# Designing a minibinder against a gammaproteobacterial CRM domain

The site on this CRM domain-containing protein from Gammaproteobacteria posed a problem of mixed chemistry. Leucines and alanines lay among acidic side chains on its helices, and a nearby loop carried both positive and negative charge. A binder had to cover the nonpolar surface without leaving polar groups stranded away from water. All structures and outcomes described here came from computation, and none was measured.

Target sequence: MNSADKKKLRAQAHSLKPVIMIGQSGLTAAVLAEIELALNSHELIKVRIRAEREDRKLISEKICADTGAELIQSIGQIAVIYRLNPDK

Starting binder, 88 residues: SNEIIRELEKAEKELKKEYKRIGEPYVPPEMIKQFKMMMRRSRRLINRLKKAKGEEFKKLAAQLFAYVEMIRAFLEMLQAHKERLLNQ

Predicted complex (target, then binder):
């Protein structure tokens, strides 16, 4: 995805509320399934990752690797991810 | 390479069998839609994997194995829902 497309998505994400919270249990298969359902429904979502900075980076990278989503923005505990749903 | 693809296609068939054993009458309509979208996505990823080489193949294979586990977790949620309906 190019830089202009990411800028548009960051602007769209500004008003979104987090739809998924990742807590003490971390990134489980069940949590990934919830993220998958949200990406299918909304394409652009916010995920809150309640972890320390180094762990947050690893978790967001694994989410994107496992779902094929692209990281659009990372601010504090919030990761904004995007994946086109061609079946929508 | 060929063994990985065969293993993933076998997993795809088994996921379809697991879903069929649950039975669509016990599955909420939105979840039927979600399952079918996830199976279409898994098929698209398998088709890309068949064309991929080297590092791209390794990345796609890892993504697909994780995706199979995401679908399995989703099916476990559907099975739990069915069991709650039957215990009413």
């Amino acid at each position: 995805m190019n830089s202009a497309d990411k800028k548009k998505l960051r602007a769209q994400a500004h008003s979104l509320k987090p739809v998924i919270m990742i807590g003490q249990s971390g990134l489980t298969a069940a949590v990934l399934a919830e993220i998958e359902l949200a990406l299918n429904s909304h394409e652009l979502i916010k995920v809150r990752i309640r972890a320390e900075r180094e762990d947050r980076k690893l978790i967001s990278e694994k989410i994107c690797a496992d779902t094929g989503a692209e990281l659009i923005q990372s601010i504090g505990q919030i990761a904004v991810i995007y994946r086109l749903n061609p079946d929508k | 390479s060929n063994e990985i693809i065969r293993e993933l296609e076998k997993a795809e068939k088994e996921l379809k069998k697991e879903y069929k054993r649950i039975g669509e009458p016990y599955v909420p309509p939105e979840m039927i839609k979600q399952f079918k979208m996830m199976m279409r996505r898994s098929r698209r990823l398998i088709n890309r994997l068949k064309k991929a080489k080297g590092e791209e193949f390794k990345k796609l294979a890892a993504q697909l194995f994780a995706y199979v586990e995401m679908i399995r977790a989703f099916l476990e949620m559907l099975q739990a829902h069915k069991e709650r309906l039957l215990n009413q």

The starting design met the target with its second helix (Q34, M37, M38, R40, R41, R44) and its third (Q63, A66, Y67, M70, A73, F74). Each step applied substitutions to the parent, meaning the best design up to that point, and was judged against it.

## 1. R41->K and Y67->P

Binder R41, in helix 2, hydrogen-bonded to the backbone of target T67 and lay against target R83 despite their like charges. Binder Y67, in helix 3, rested against target E36 and hydrogen-bonded to it. The predicted call for the pair was greatly reduced binding.

The variant could not be placed reliably on the target. Lysine lacks arginine's flat, hydrogen-bond-rich guanidinium group, while proline removes the tyrosine hydroxyl and tends to break helices. Either could have been responsible.

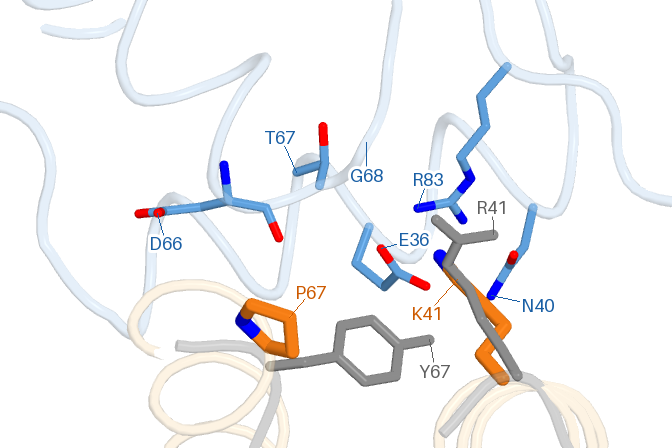
R41->K and Y67->P, overlaid on the parent's pose near target E36, T67 and R83, with old side chains in gray, new ones in orange and target residues in blue. In every panel, a dashed line is a polar contact in that particular model; the text goes by what most predictions agree on, which may be fewer bonds.

## 2. K36->G

Binder K36, in helix 2, had no lasting contact with the target. The entry for K36->G was a large predicted regression from the parent.

No dependable binding pose emerged, which lost contacts could not explain. Glycine favors unfolding of helices, so it may have loosened the one carrying Q34, M37 and M38.

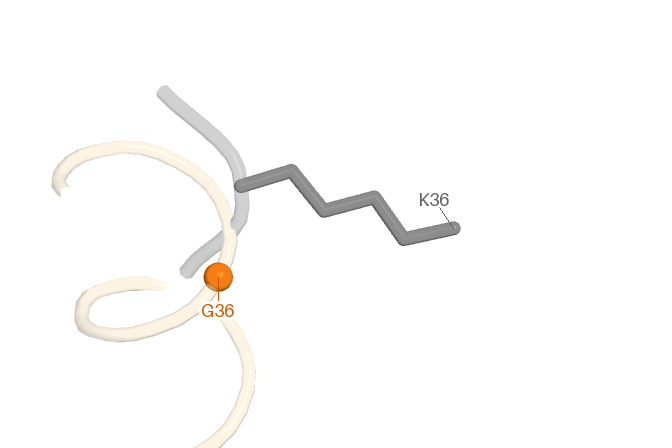
K36->G, with no target residue close enough to be drawn.

## 3. R41->Y and Q63->M

Binder R41 again began with its hydrogen bond to the target T67 backbone, and Q63, in helix 3, lay against target D66. With both substitutions in place, the binder was predicted to underperform the parent by a wide margin.

Its position on the target was uncertain. A rigid tyrosine might not reach the backbone as arginine did, and methionine offered an aspartate no polar partner, but the two effects could not be separated.

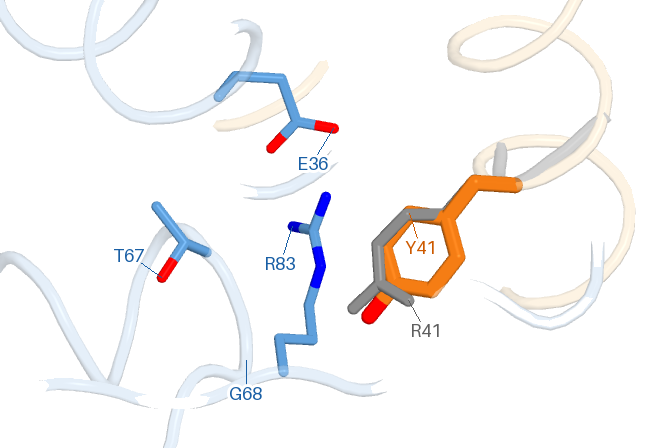
R41->Y, overlaid on the parent's pose near target E36, T67, G68 and R83.

## 4. E30->M and R41->I

Binder E30, in helix 2, only grazed target S41, whereas R41 engaged target T67 and R83. In the prediction, this variant behaved as a severely compromised binder.

No trustworthy complex was obtained. Isoleucine's side chain cannot hydrogen-bond, making position 41 a natural suspect. However, all three replacements of R41 had come with a second substitution, so its importance remained an inference.

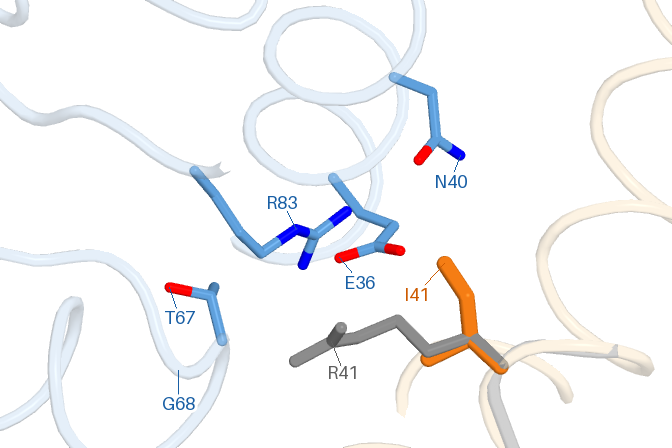
R41->I, overlaid on the parent's pose near target E36, N40, T67 and R83.

## 5. A73->S

Binder A73, in helix 3, sat against target A29. For the A73->S variant, the predicted strength of binding shrank sharply.

The binder no longer had a well-defined pose. Serine adds only a hydroxyl, but burying one against a methyl group costs hydration and returns no hydrogen bond. Serine's weaker preference for helices may have added to the penalty.

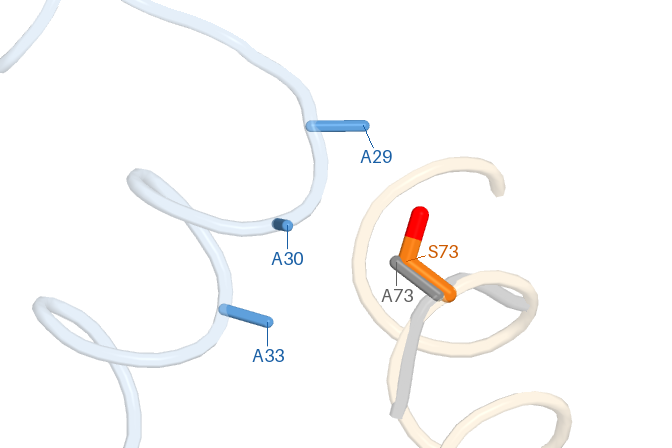
A73->S, overlaid on the parent's pose near target A29, A30 and A33.

## 6. Y67->K

This substitution replaced only binder Y67, whose side chain both covered and hydrogen-bonded to target E36. The computed verdict was a steep reduction in binding.

Lysine could in principle have paired with the glutamate, yet no reliable arrangement appeared. The position probably needed the ring's broad surface and precisely held hydroxyl, which neither lysine nor the earlier proline supplied.

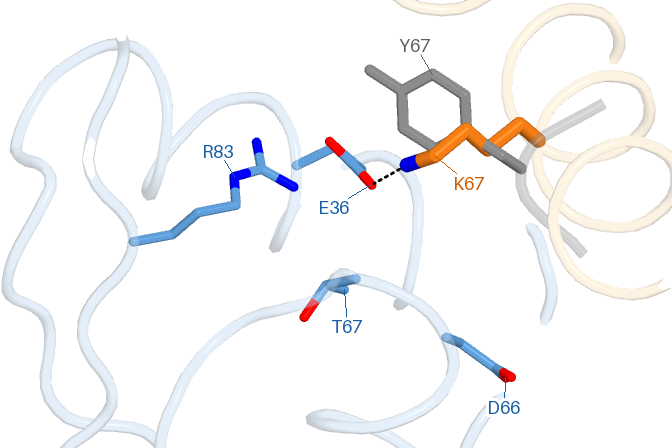
Y67->K near target E36, D66, T67 and R83.

## 7. R40->T and F74->Y

Binder R40, in helix 2, formed a salt bridge with target D87, and F74, in helix 3, leaned on target L37. The pair registered as a predicted regression from the parent.

The modelled complex was too uncertain for contacts to be read. Threonine could not preserve the salt bridge, and tyrosine brought a hydroxyl toward a nonpolar patch. Either or both may have mattered.

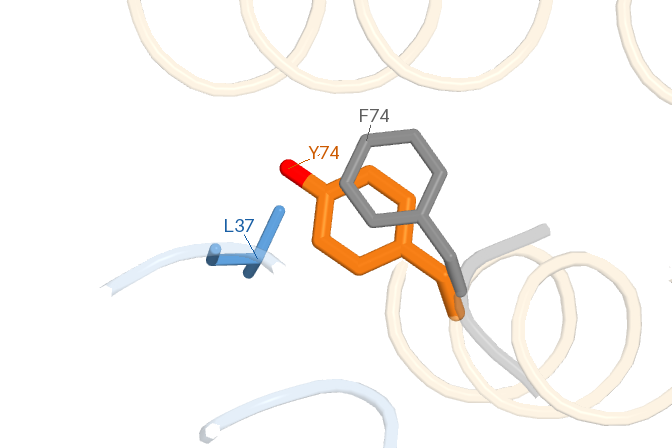
F74->Y beside target L37.

## 8. R44->L

Binder R44, in helix 2, lay along target P86 and formed a salt bridge with target D87. With R44->L in place, the binder was predicted to fall far short of the parent.

It found no convincing pose. Leucine might suit the proline ring, but it is shorter and uncharged, so losing the pairing with D87 was the likely cause.

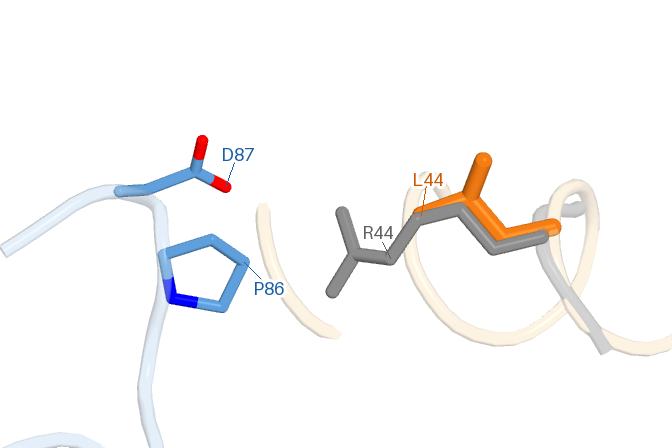
R44->L near target P86 and D87.

## 9. M37->N and M70->Y

Binder M37, in helix 2, touched target D87, and M70, in helix 3, nestled against target L32 and D66. This variant was modelled as a badly compromised binder.

Its docking was unresolved. Tyrosine may have been too bulky for the space around position 70, or the short, polar asparagine may have weakened helix 2 and its contact with the target loop.

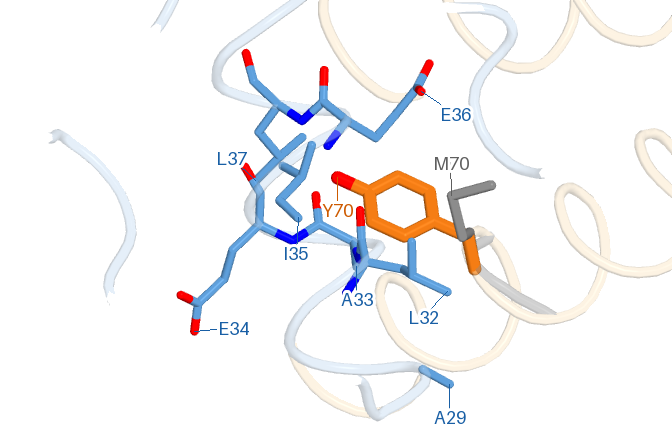
M70->Y, overlaid on the parent's pose near target L32, A33, E36 and L37.

## 10. M31->S

Binder M31, in helix 2, made no persistent contact with the target. For the M31->S variant, the predicted strength of binding grew, and it became the parent.

S31 also stayed clear of the target, but nearby Q34 gained a hydrogen bond to the backbone of target L37. A smaller side chain near the start of the helix may have let it settle differently, so any benefit was probably indirect.

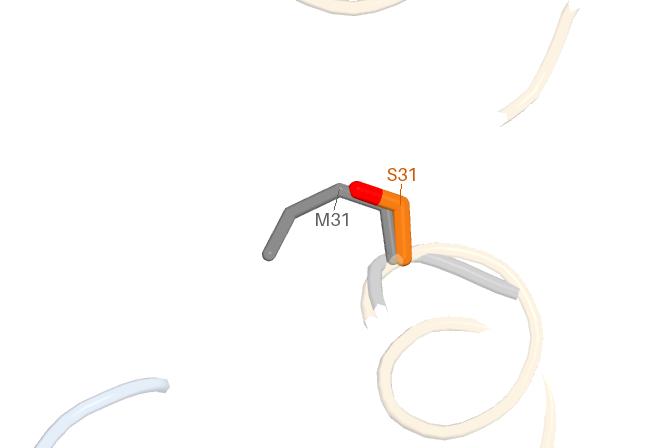
M31->S, with no target residue within drawing range.

## 11. M39->I and R72->K

Neither binder M39, in helix 2, nor R72, in helix 3, touched the target consistently. The predicted call was enhanced binding, and both substitutions were carried forward alongside S31.

The new residues also remained outside the interface, so contacts did not explain the gain. Both substitutions kept the chemical character of their positions and may have adjusted the binder's own fold, but neither could be credited alone.

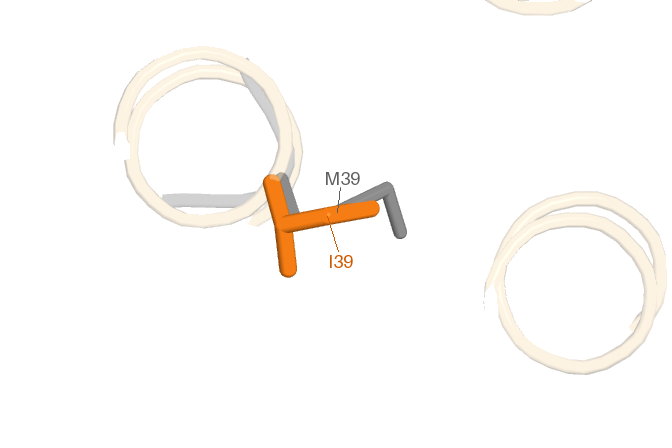
M39->I, with no target residue near enough to appear.

## 12. M70->I

In the current parent, binder M70 touched target L32, E36, D66 and T67. The entry for M70->I was a large predicted improvement, and this variant became the parent.

I70 kept the contacts with L32, E36 and D66 and gave up T67, so the gain did not come from reaching more residues. Isoleucine is compact and less flexible than methionine, and may have filled the space with less loss of freedom on binding. A tight space would also fit the earlier result with tyrosine, although that variant had a second substitution.

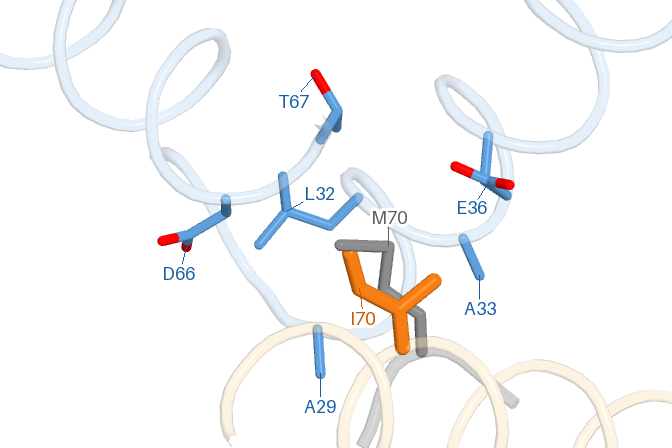
M70->I among target L32, A33, E36, D66 and T67.

## 13. F74->L

Binder F74 still rested against target L37. With F74->L in place, the binder was predicted to underperform the parent, and phenylalanine was kept.

L74 touched the same target residue, so the identity of its partner did not explain the decline. The larger, flat ring probably covered L37 better. Together with the paired tyrosine substitution in step 7, this suggested a preference for a fully nonpolar ring.

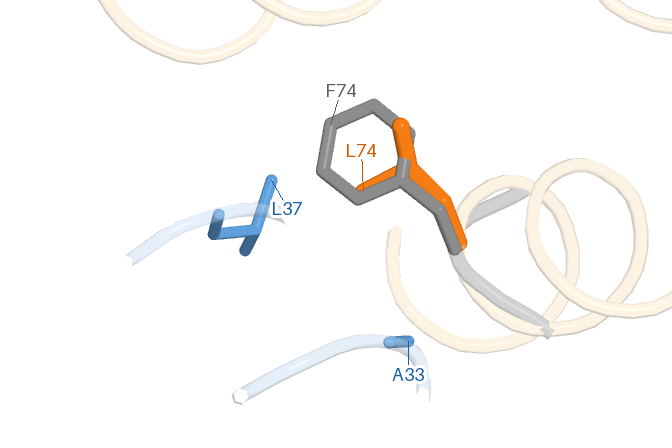
F74->L beside target A33 and L37.

## 14. R44->K

Binder R44 retained its contact with target P86 and its salt bridge to target D87. Variant R44->K behaved as a poorer binder in the prediction and was set aside.

K44 only brushed P86 and made no salt bridge. Elsewhere, binder Q34 lost its hydrogen bond to the target L37 backbone, while new contacts formed between Q34 and target N40 and between I70 and target A33. Lysine cost less than leucine had in an earlier parent, but charge alone seemed insufficient. Arginine's reach and forked head were probably needed.

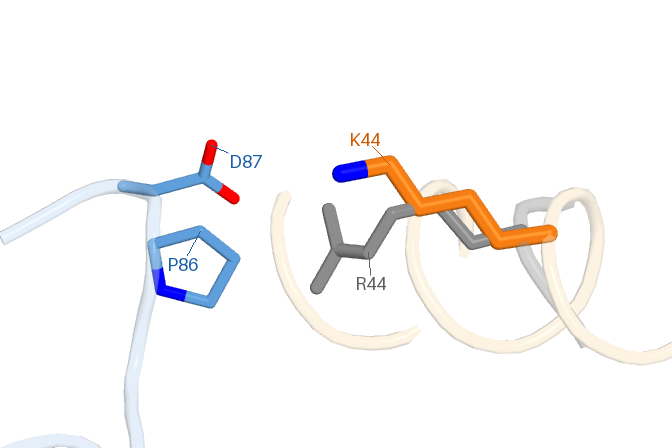
R44->K near target P86 and D87.

## 15. Q34->L and Q63->S

Binder Q34 lay against target L37 and hydrogen-bonded to its backbone, as well as to target N40 and S41. Binder Q63 by now only skimmed target A65 through G68. For this variant, the predicted strength of binding dropped steeply, and the parent stood.

No credible pose remained. Leucine could make none of the glutamine amide's hydrogen bonds, so Q34->L was the likelier cause, though it was not tested alone.

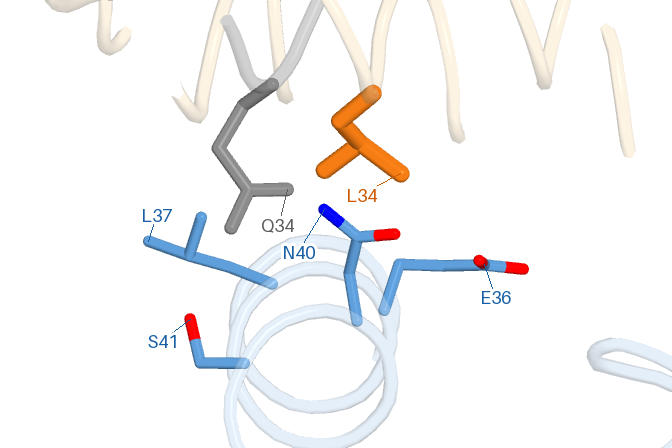
Q34->L near target E36, L37, N40 and S41.

## 16. R44->Y and Q63->R

Binder R44 held target P86 and D87, while Q63 lightly touched the target's A65 to G68 stretch. The predicted call was greatly reduced binding, and neither substitution was kept.

Y44 had no sustained target contact. R63 took up a hydrogen bond to the target T67 backbone, close to the like charge of target R83. Binder R41 lost its hold on those residues and instead formed a salt bridge with target E36 and a hydrogen bond to target N40. Binder Q34 gained a contact with N40, but R40 no longer lay against D87. The new bonds apparently did not repay the weakened grip on the loop, although the two substitutions could not be weighed separately.

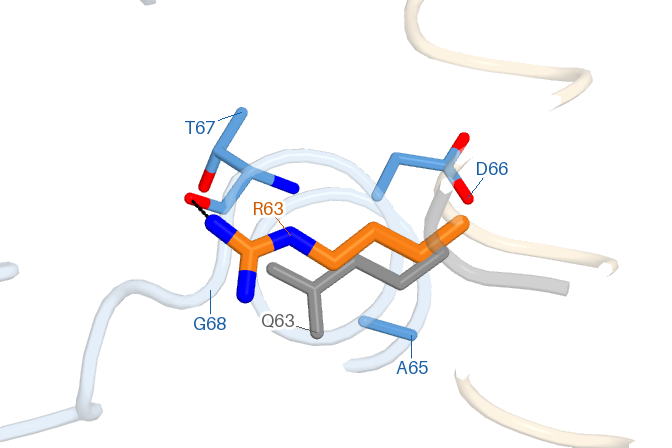
Q63->R near target A65, D66, T67 and G68.

## The best design and what the target wants

The best design was the product of step 12, carrying M31->S, M39->I, R72->K and M70->I. It was predicted to bind far better than the starting design, with a confidently modelled interface.

Final sequence: SNEIIRELEKAEKELKKEYKRIGEPYVPPESIKQFKMMIRRSRRLINRLKKAKGEEFKKLAAQLFAYVEIIKAFLEMLQAHKERLLNQ

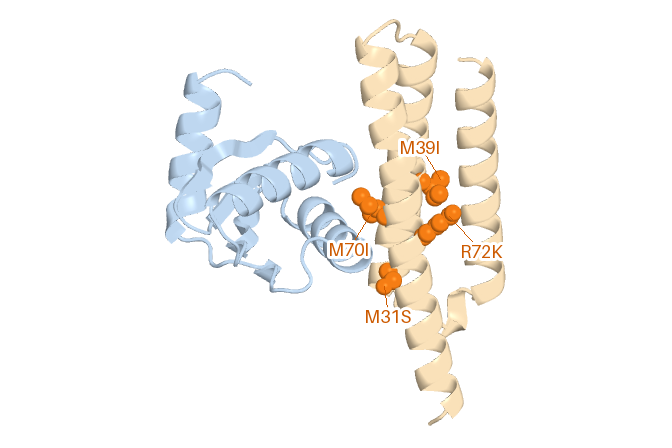
The final complex, with the target in pale blue, the binder in pale orange and the side chains that differ from the start as orange spheres.

On binder helix 3, the predictions favored nonpolar side chains of closely matched size: compact isoleucine at 70 against target L32, E36 and D66, alanine at 73 against target A29, and phenylalanine at 74 over target L37. Tyrosine at 67 was preferred to lysine as the partner for target E36.

On helix 2, they favored long side chains with polar tips. The clearest case was arginine at 44, against target P86 and D87. Glutamine at 34 (to target L37, N40 and S41), arginine at 40 (to D87) and arginine at 41 (to the T67 backbone) also appeared to carry the interface, though they were changed only in pairs. Binder M37, M38 and A66 added packing around them.

The predictions argued against glycine within helix 2, a hydroxyl at 73, leucine at 74, and lysine as a stand-in for R44 or Y67. They also rewarded some substitutions away from the interface, so residues that never touched the target could not be treated as neutral.